Researcher: The target is UPF0102 protein JO040_04925 from a Gemmatimonadota bacterium: MEESPRRPARPSGKPLGDRGEELAARHLSERGWTVLNRNFRMGRKEIDLVARRGEVVAFVEVKTRAGRGYGHPLEAITWKKRREIQQVAAAWVERYGRDGDVYRFDAVAVLVLGGGEPVVEHVEDAWRM

The starting minibinder is: DVDEEELENFREMVRLVKGYKSLDEAIEVFKKFSKLKLKNEEFRKYFNSNLFRIKLRVFANGTDEQKERFKEILR

Co-folded model of the target and the binder:
């Protein structure tokens, strides 16, 4: 094994997912959302973005893809991932929720194209419990 | 225009959602109030918000048995 004494490099470049989350957050902010949290965690589980617009709080999963590979439509969020997001959302609501808030589970799809502007789609109510 | 019965239901709901001590009790609170139709918009918002909190706790933290019991209520 070649990498036994590998120095832990600080991440010097952003993974595609981190860039996608930045693009998603900007997309939402431009549309009147206030991004309350990025990467809100409970143990190993997290919600990519938590955002508010008026009474609506959206728990947002960001899905980022690069290039024009197969041209697949954006994949559905798996049952396991939905469950994980719901568990973290419960913790968020317990700590920060307000009476009268309306909660949603949303997705933002980000397609990063080489040389062009990324394509961002906000999918409201991506799933319901 | 809130009638007396609607106001009483709202007051009772606020008391119960603040007072339950277990997820089983929370499910009973949900069952009691899930079919009510409220005329007052502000009461409806708070009513629905608190019922959603119970639903979220059941699906996030409930046992399989508690989730199945809850799903039966939603039918």
């Amino acid at each position: 094994m070649e990498e036994s004494p590998r120095r832990p490099a600080r991440p010097s470049g952003k993974p595609l997912g981190d860039r996608g989350e930045e693009l998603a957050a900007r997309h939402l902010s431009e549309r009147g959302w206030t991004v309350l949290n990025r990467n809100f965690r409970m143990g190993r589980k997290e919600i990519d973005l938590v955002a508010r617009r008026g009474e609506v709080v959206a728990f947002v999963e960001v899905k980022t893809r690069a290039g024009r590979g197969y041209g697949h439509p954006l994949e559905a969020i798996t049952w396991k991932k939905r469950r994980e997001i719901q568990q973290v959302a419960a913790a968020w609501v317990e700590r920060y929720g307000r009476d009268g808030d309306v909660y949603r589970f949303d997705a933002v799809a980000v397609l990063v194209l080489g040389g062009g502007e990324p394509v961002v789609e906000h999918v409201e109510d991506a799933w319901r419990m | 225009d809130v009638d007396e019965e609607e106001l009483e239901n709202f007051r009772e709901m606020v008391r119960l959602v603040k007072g339950y001590k277990s997820l089983d009790e929370a499910i009973e609170v949900f069952k009691k109030f899930s079919k009510l139709k409220l005329k007052n918009e502000e009461f409806r918002k708070y009513f629905n918000s608190n019922l959603f909190r119970i639903k979220l706790r059941v699906f996030a933290n409930g046992t399989d048995e508690q989730k199945e019991r809850f799903k039966e209520i939603l039918r």

Modeller: All structures and changes in binding described here are predictions, not measurements.

Researcher: What do Y46F, K55Q and R57K in the binder do together?

Modeller: They are predicted to be harmful, so the starting design remains the parent sequence. There, binder Y46 rests against target D99, K55 against target M129, and R57 forms a salt bridge with target E94. The variant has no reliable placement, and no single mutation can be blamed.

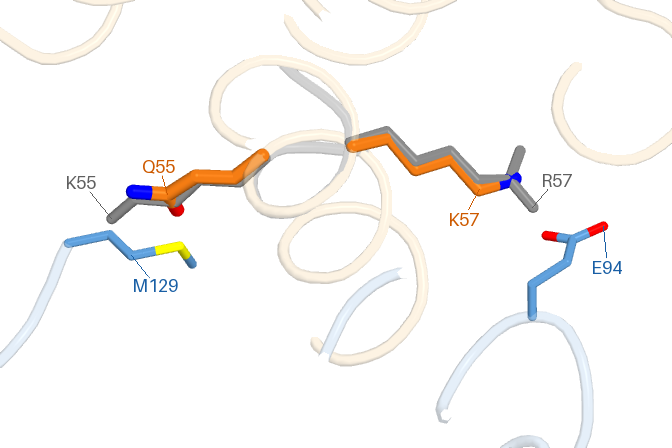
K55Q and R57K, overlaid on the parent's pose near target E94 and M129, with old side chains gray, new ones orange and target residues blue. Only one of the repeated predictions is pictured each time, with dashes for its possible hydrogen bonds; the text follows the consensus of the predictions, so the two can differ.

Researcher: What about N50W, in the binder's third helix?

Modeller: It is predicted to boost binding and enters the parent sequence. The asparagine only grazes target D99, whereas tryptophan packs against it, and binder Y46 gains a hydrogen bond to the same aspartate. The broad ring probably covers loop surface that asparagine can hardly reach.

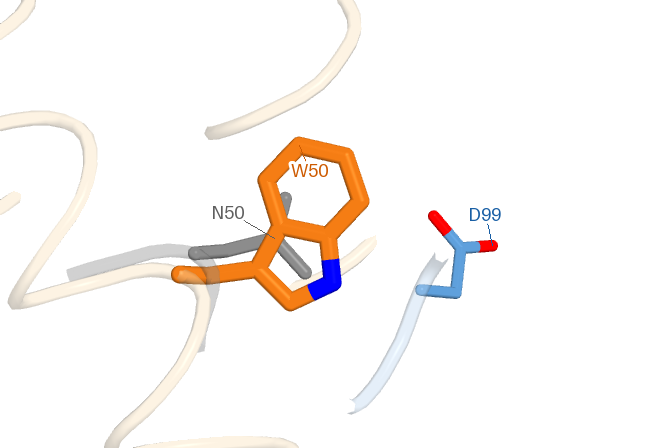
N50W beside target D99.

Researcher: And Y46R, F52L and K67D?

Modeller: That design is predicted to be severely damaging and is dropped. In the parent, binder Y46 hydrogen-bonds to target D99, F52 lies against target Y103, F105 and M129, and K67 sits near the like-charged target R83. Losing aromatic packing may outweigh any relief of repulsion, but the variant's position is too uncertain to tell.

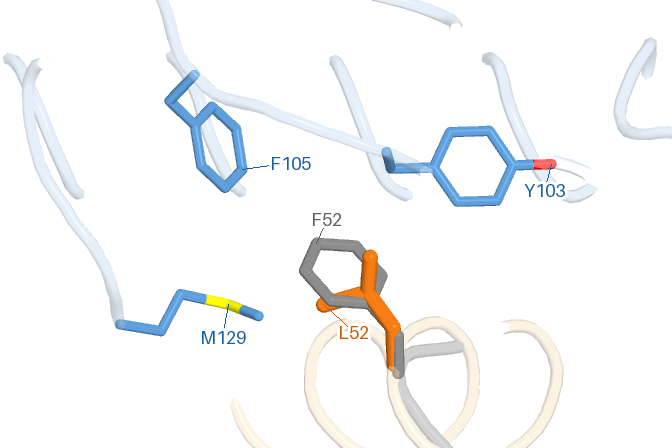
F52L, overlaid on the parent's pose, with target Y103, F105 and M129.

Researcher: How does L56V with A60G and K67E fare?

Modeller: It is predicted to destabilize the complex greatly, so the parent sequence stays. Binder L56 ordinarily touches target Q86, A89, A90, V93 and M129, while A60 meets target Q87. No dependable arrangement emerges for the variant. Valine and glycine both shorten the reach and favor helices less, which could cancel any benefit of glutamate near target R83.

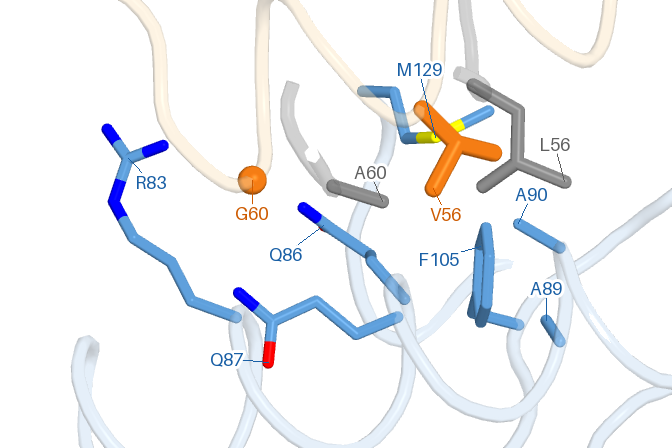
L56V and A60G among target Q86, Q87, A89, A90 and M129.

Researcher: What does R53S do alone?

Modeller: It is predicted to diminish binding sharply and is not kept. Binder R53 leans on target V93 and hydrogen-bonds to the backbone of target R98. With serine, the binder has no trustworthy placement. Arginine's long stem and polar tip apparently do two jobs that serine is too short for.

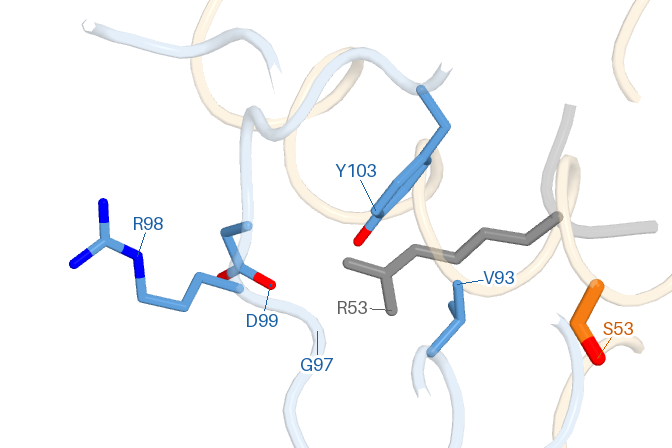
R53S near target V93, G97 and R98.

Researcher: And N61F, at the end of the third helix?

Modeller: This mutation is predicted to be advantageous and is carried forward. Asparagine scarcely reaches target A90, but phenylalanine lies against both Q87 and A90, plausibly burying more of that target helix. Elsewhere, binder R57 regains its salt bridge with target E94, while L56 loses contact with target V93.

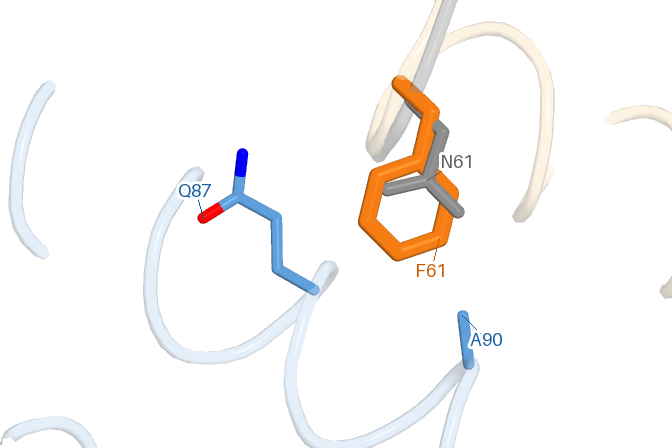
N61F with target Q87 and A90.

Researcher: What happens with Y46F and K67I?

Modeller: The pair is predicted to stabilize the complex, and both join the parent sequence. Binder F46 still touches target D99 without the hydrogen bond, though W50 loses its packing there. In the fourth helix, I67 removes a positive charge near target R83, and the backbones of binder A60 and G62 gain hydrogen bonds to that arginine. Relieved repulsion is a reasonable explanation, but neither mutation is isolated.

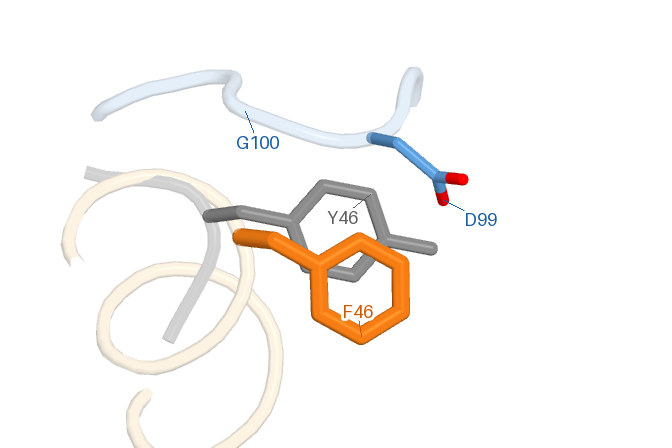
Y46F beside target D99 and G100.

Researcher: What about K45E with F61Q?

Modeller: They are predicted to be very harmful and are discarded. Binder K45 forms a salt bridge with target E55, which glutamate would probably repel, and glutamine removes the ring covering target Q87 and A90. Either could matter, and the variant's contacts cannot be reliably assigned.

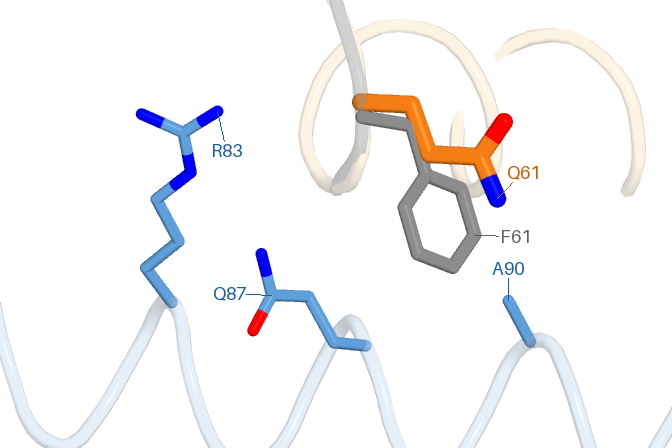
F61Q near target R83, Q87 and A90.

Researcher: And E41K, W50Y and R57K?

Modeller: These are predicted to be tolerated, with no clear gain, so the parent sequence is unchanged. Binder position 41 makes no lasting target contact either way. Y50 hydrogen-bonds to target D99, as W50 does, and also packs against it. Binder K57 pairs with target E94, which R57 does not hold steadily in this parent. The added contacts do not explain the flat result.

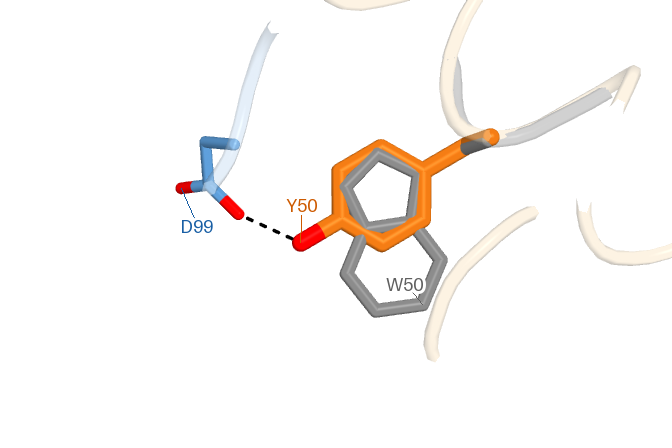
W50Y beside target D99.

Researcher: How does A60S turn out?

Modeller: It is predicted to diminish binding, so alanine stays. Serine keeps the backbone hydrogen bonds to target R83 and Q87, but trades packing against target Q86 for a hydrogen bond to its backbone. Stripping water from a hydroxyl in this snug spot may cost more than the bond returns.

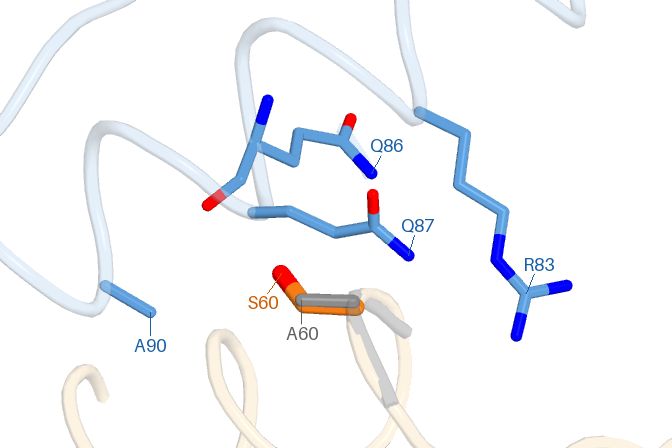
A60S among target R83, Q86, Q87 and A90.

Researcher: What do A26G, F47Q and R57K do?

Modeller: Together they are predicted to be helpful, and all three enter the parent sequence. Binder positions 26, in the second helix, and 47, in the third, have no persistent target contact before or after. K57 forms a salt bridge with target E94, while binder S49 and R53 gain hydrogen bonds to the backbones of target D99 and G97, respectively. Since R57K also appears in a poorer design and a neutral one, it cannot take the credit alone.

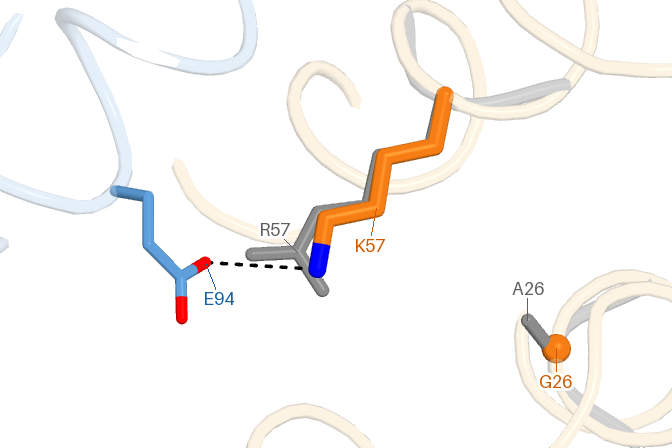
R57K and A26G, shown with target E94.

Researcher: And S49T?

Modeller: It is predicted to be harmless but no better, and is not adopted. Binder S49 hydrogen-bonds to the target backbone at D99 and D101, whereas threonine does so at G100 and D101. Binder R53 meanwhile exchanges its contacts with target G97 and R98 for a salt bridge with E94. The trades seem to balance.

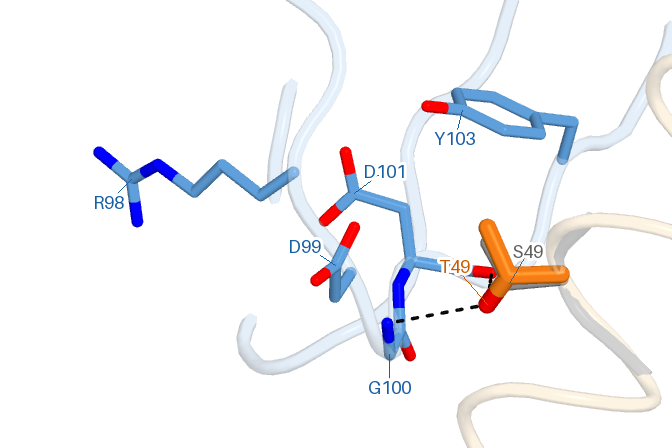
S49T near target R98, D99, G100 and D101.

Researcher: What about K45Y with F59W?

Modeller: This design is predicted to destabilize the complex severely and is set aside. Tyrosine cannot replace the salt bridge from binder K45 to target E55, and tryptophan may be too bulky where F59 meets target M129. How the variant would sit is unclear, and the two effects cannot be separated.

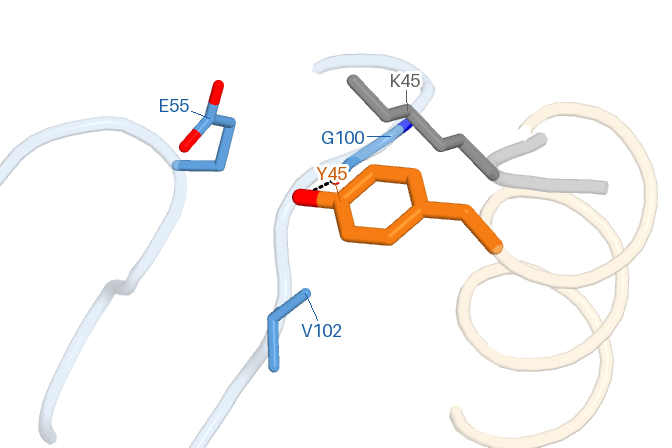
K45Y with target E55, G100 and V102.

Researcher: How do F52S and F61D fare?

Modeller: They are predicted to be highly damaging, so both phenylalanines stay. Binder F52 packs against target Y103 and M129, but serine merely brushes V102 and Y103. Aspartate loses the hold of binder F61 on target Q87 and A90. Binder L56 picks up target V93 and F105, apparently too little to replace two rings.

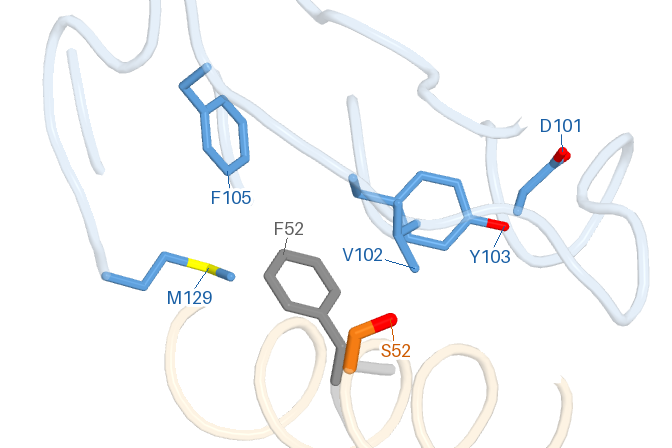
F52S near target V102, Y103, F105 and M129.

Researcher: What does S49N do?

Modeller: It is predicted to be neutral, and serine is retained. Asparagine hydrogen-bonds to the target backbone at R98 and D101, instead of D99 and D101, while binder R53 loses target G97. As with threonine, a compact polar group seems sufficient for this loop.

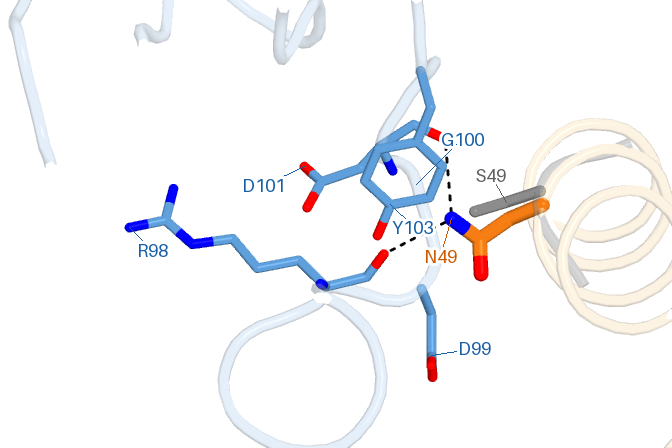
S49N near target R98, D99, G100 and D101.

Researcher: And I67A?

Modeller: It is predicted to be tolerated without benefit, leaving the parent sequence as it is. Binder I67 hardly reaches target R83, and alanine makes no consistent contact, so bulk here appears unimportant.

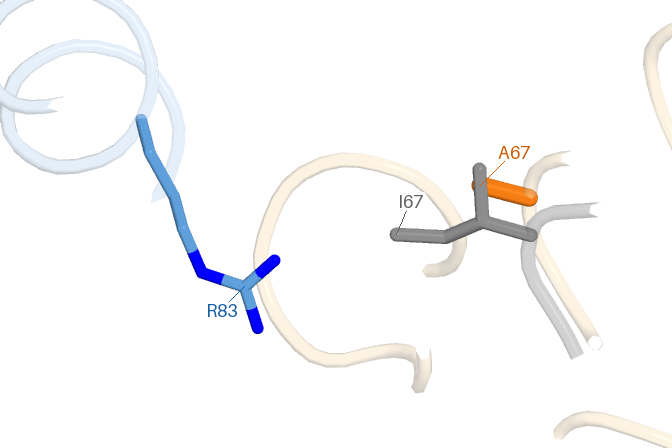
I67A beside target R83.

Researcher: Which design is best overall?

Modeller: The one carrying A26G, Y46F, F47Q, N50W, R57K, N61F and K67I, which has a confidently modelled interface and is predicted to bind far better than the start: DVDEEELENFREMVRLVKGYKSLDEGIEVFKKFSKLKLKNEEFRKFQNSWLFRIKLKVFAFGTDEQIERFKEILR

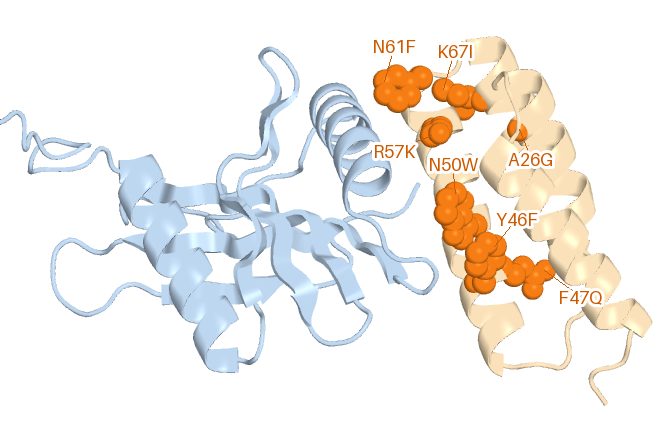
The whole final complex, with the target pale blue, the binder pale orange and side chains that differ from the start as orange spheres.

Researcher: What does this target want from a binder?

Modeller: The predictions favor an interface carried by the binder's third helix. Its nonpolar face sets F52 against target Y103 and M129, F59 against M129, and L56, a small A60 and an aromatic F61 along the target helix from Q86 to A90.

At the target loop from G97 to D101, they favor an aromatic residue at binder position 50, a compact polar one at 49 and a long arginine at 53, with F46 alongside. Binder lysines at 45 and 57 complement target E55 and E94, and an uncharged residue at 67 appears to suit target R83.

The clearest things to avoid are serines at binder positions 53 and 60. Designs that shrink 52 or 56, make 61 polar, enlarge 59 or remove the positive charge at 45 are also strongly disfavored, though that evidence comes only from combined mutations.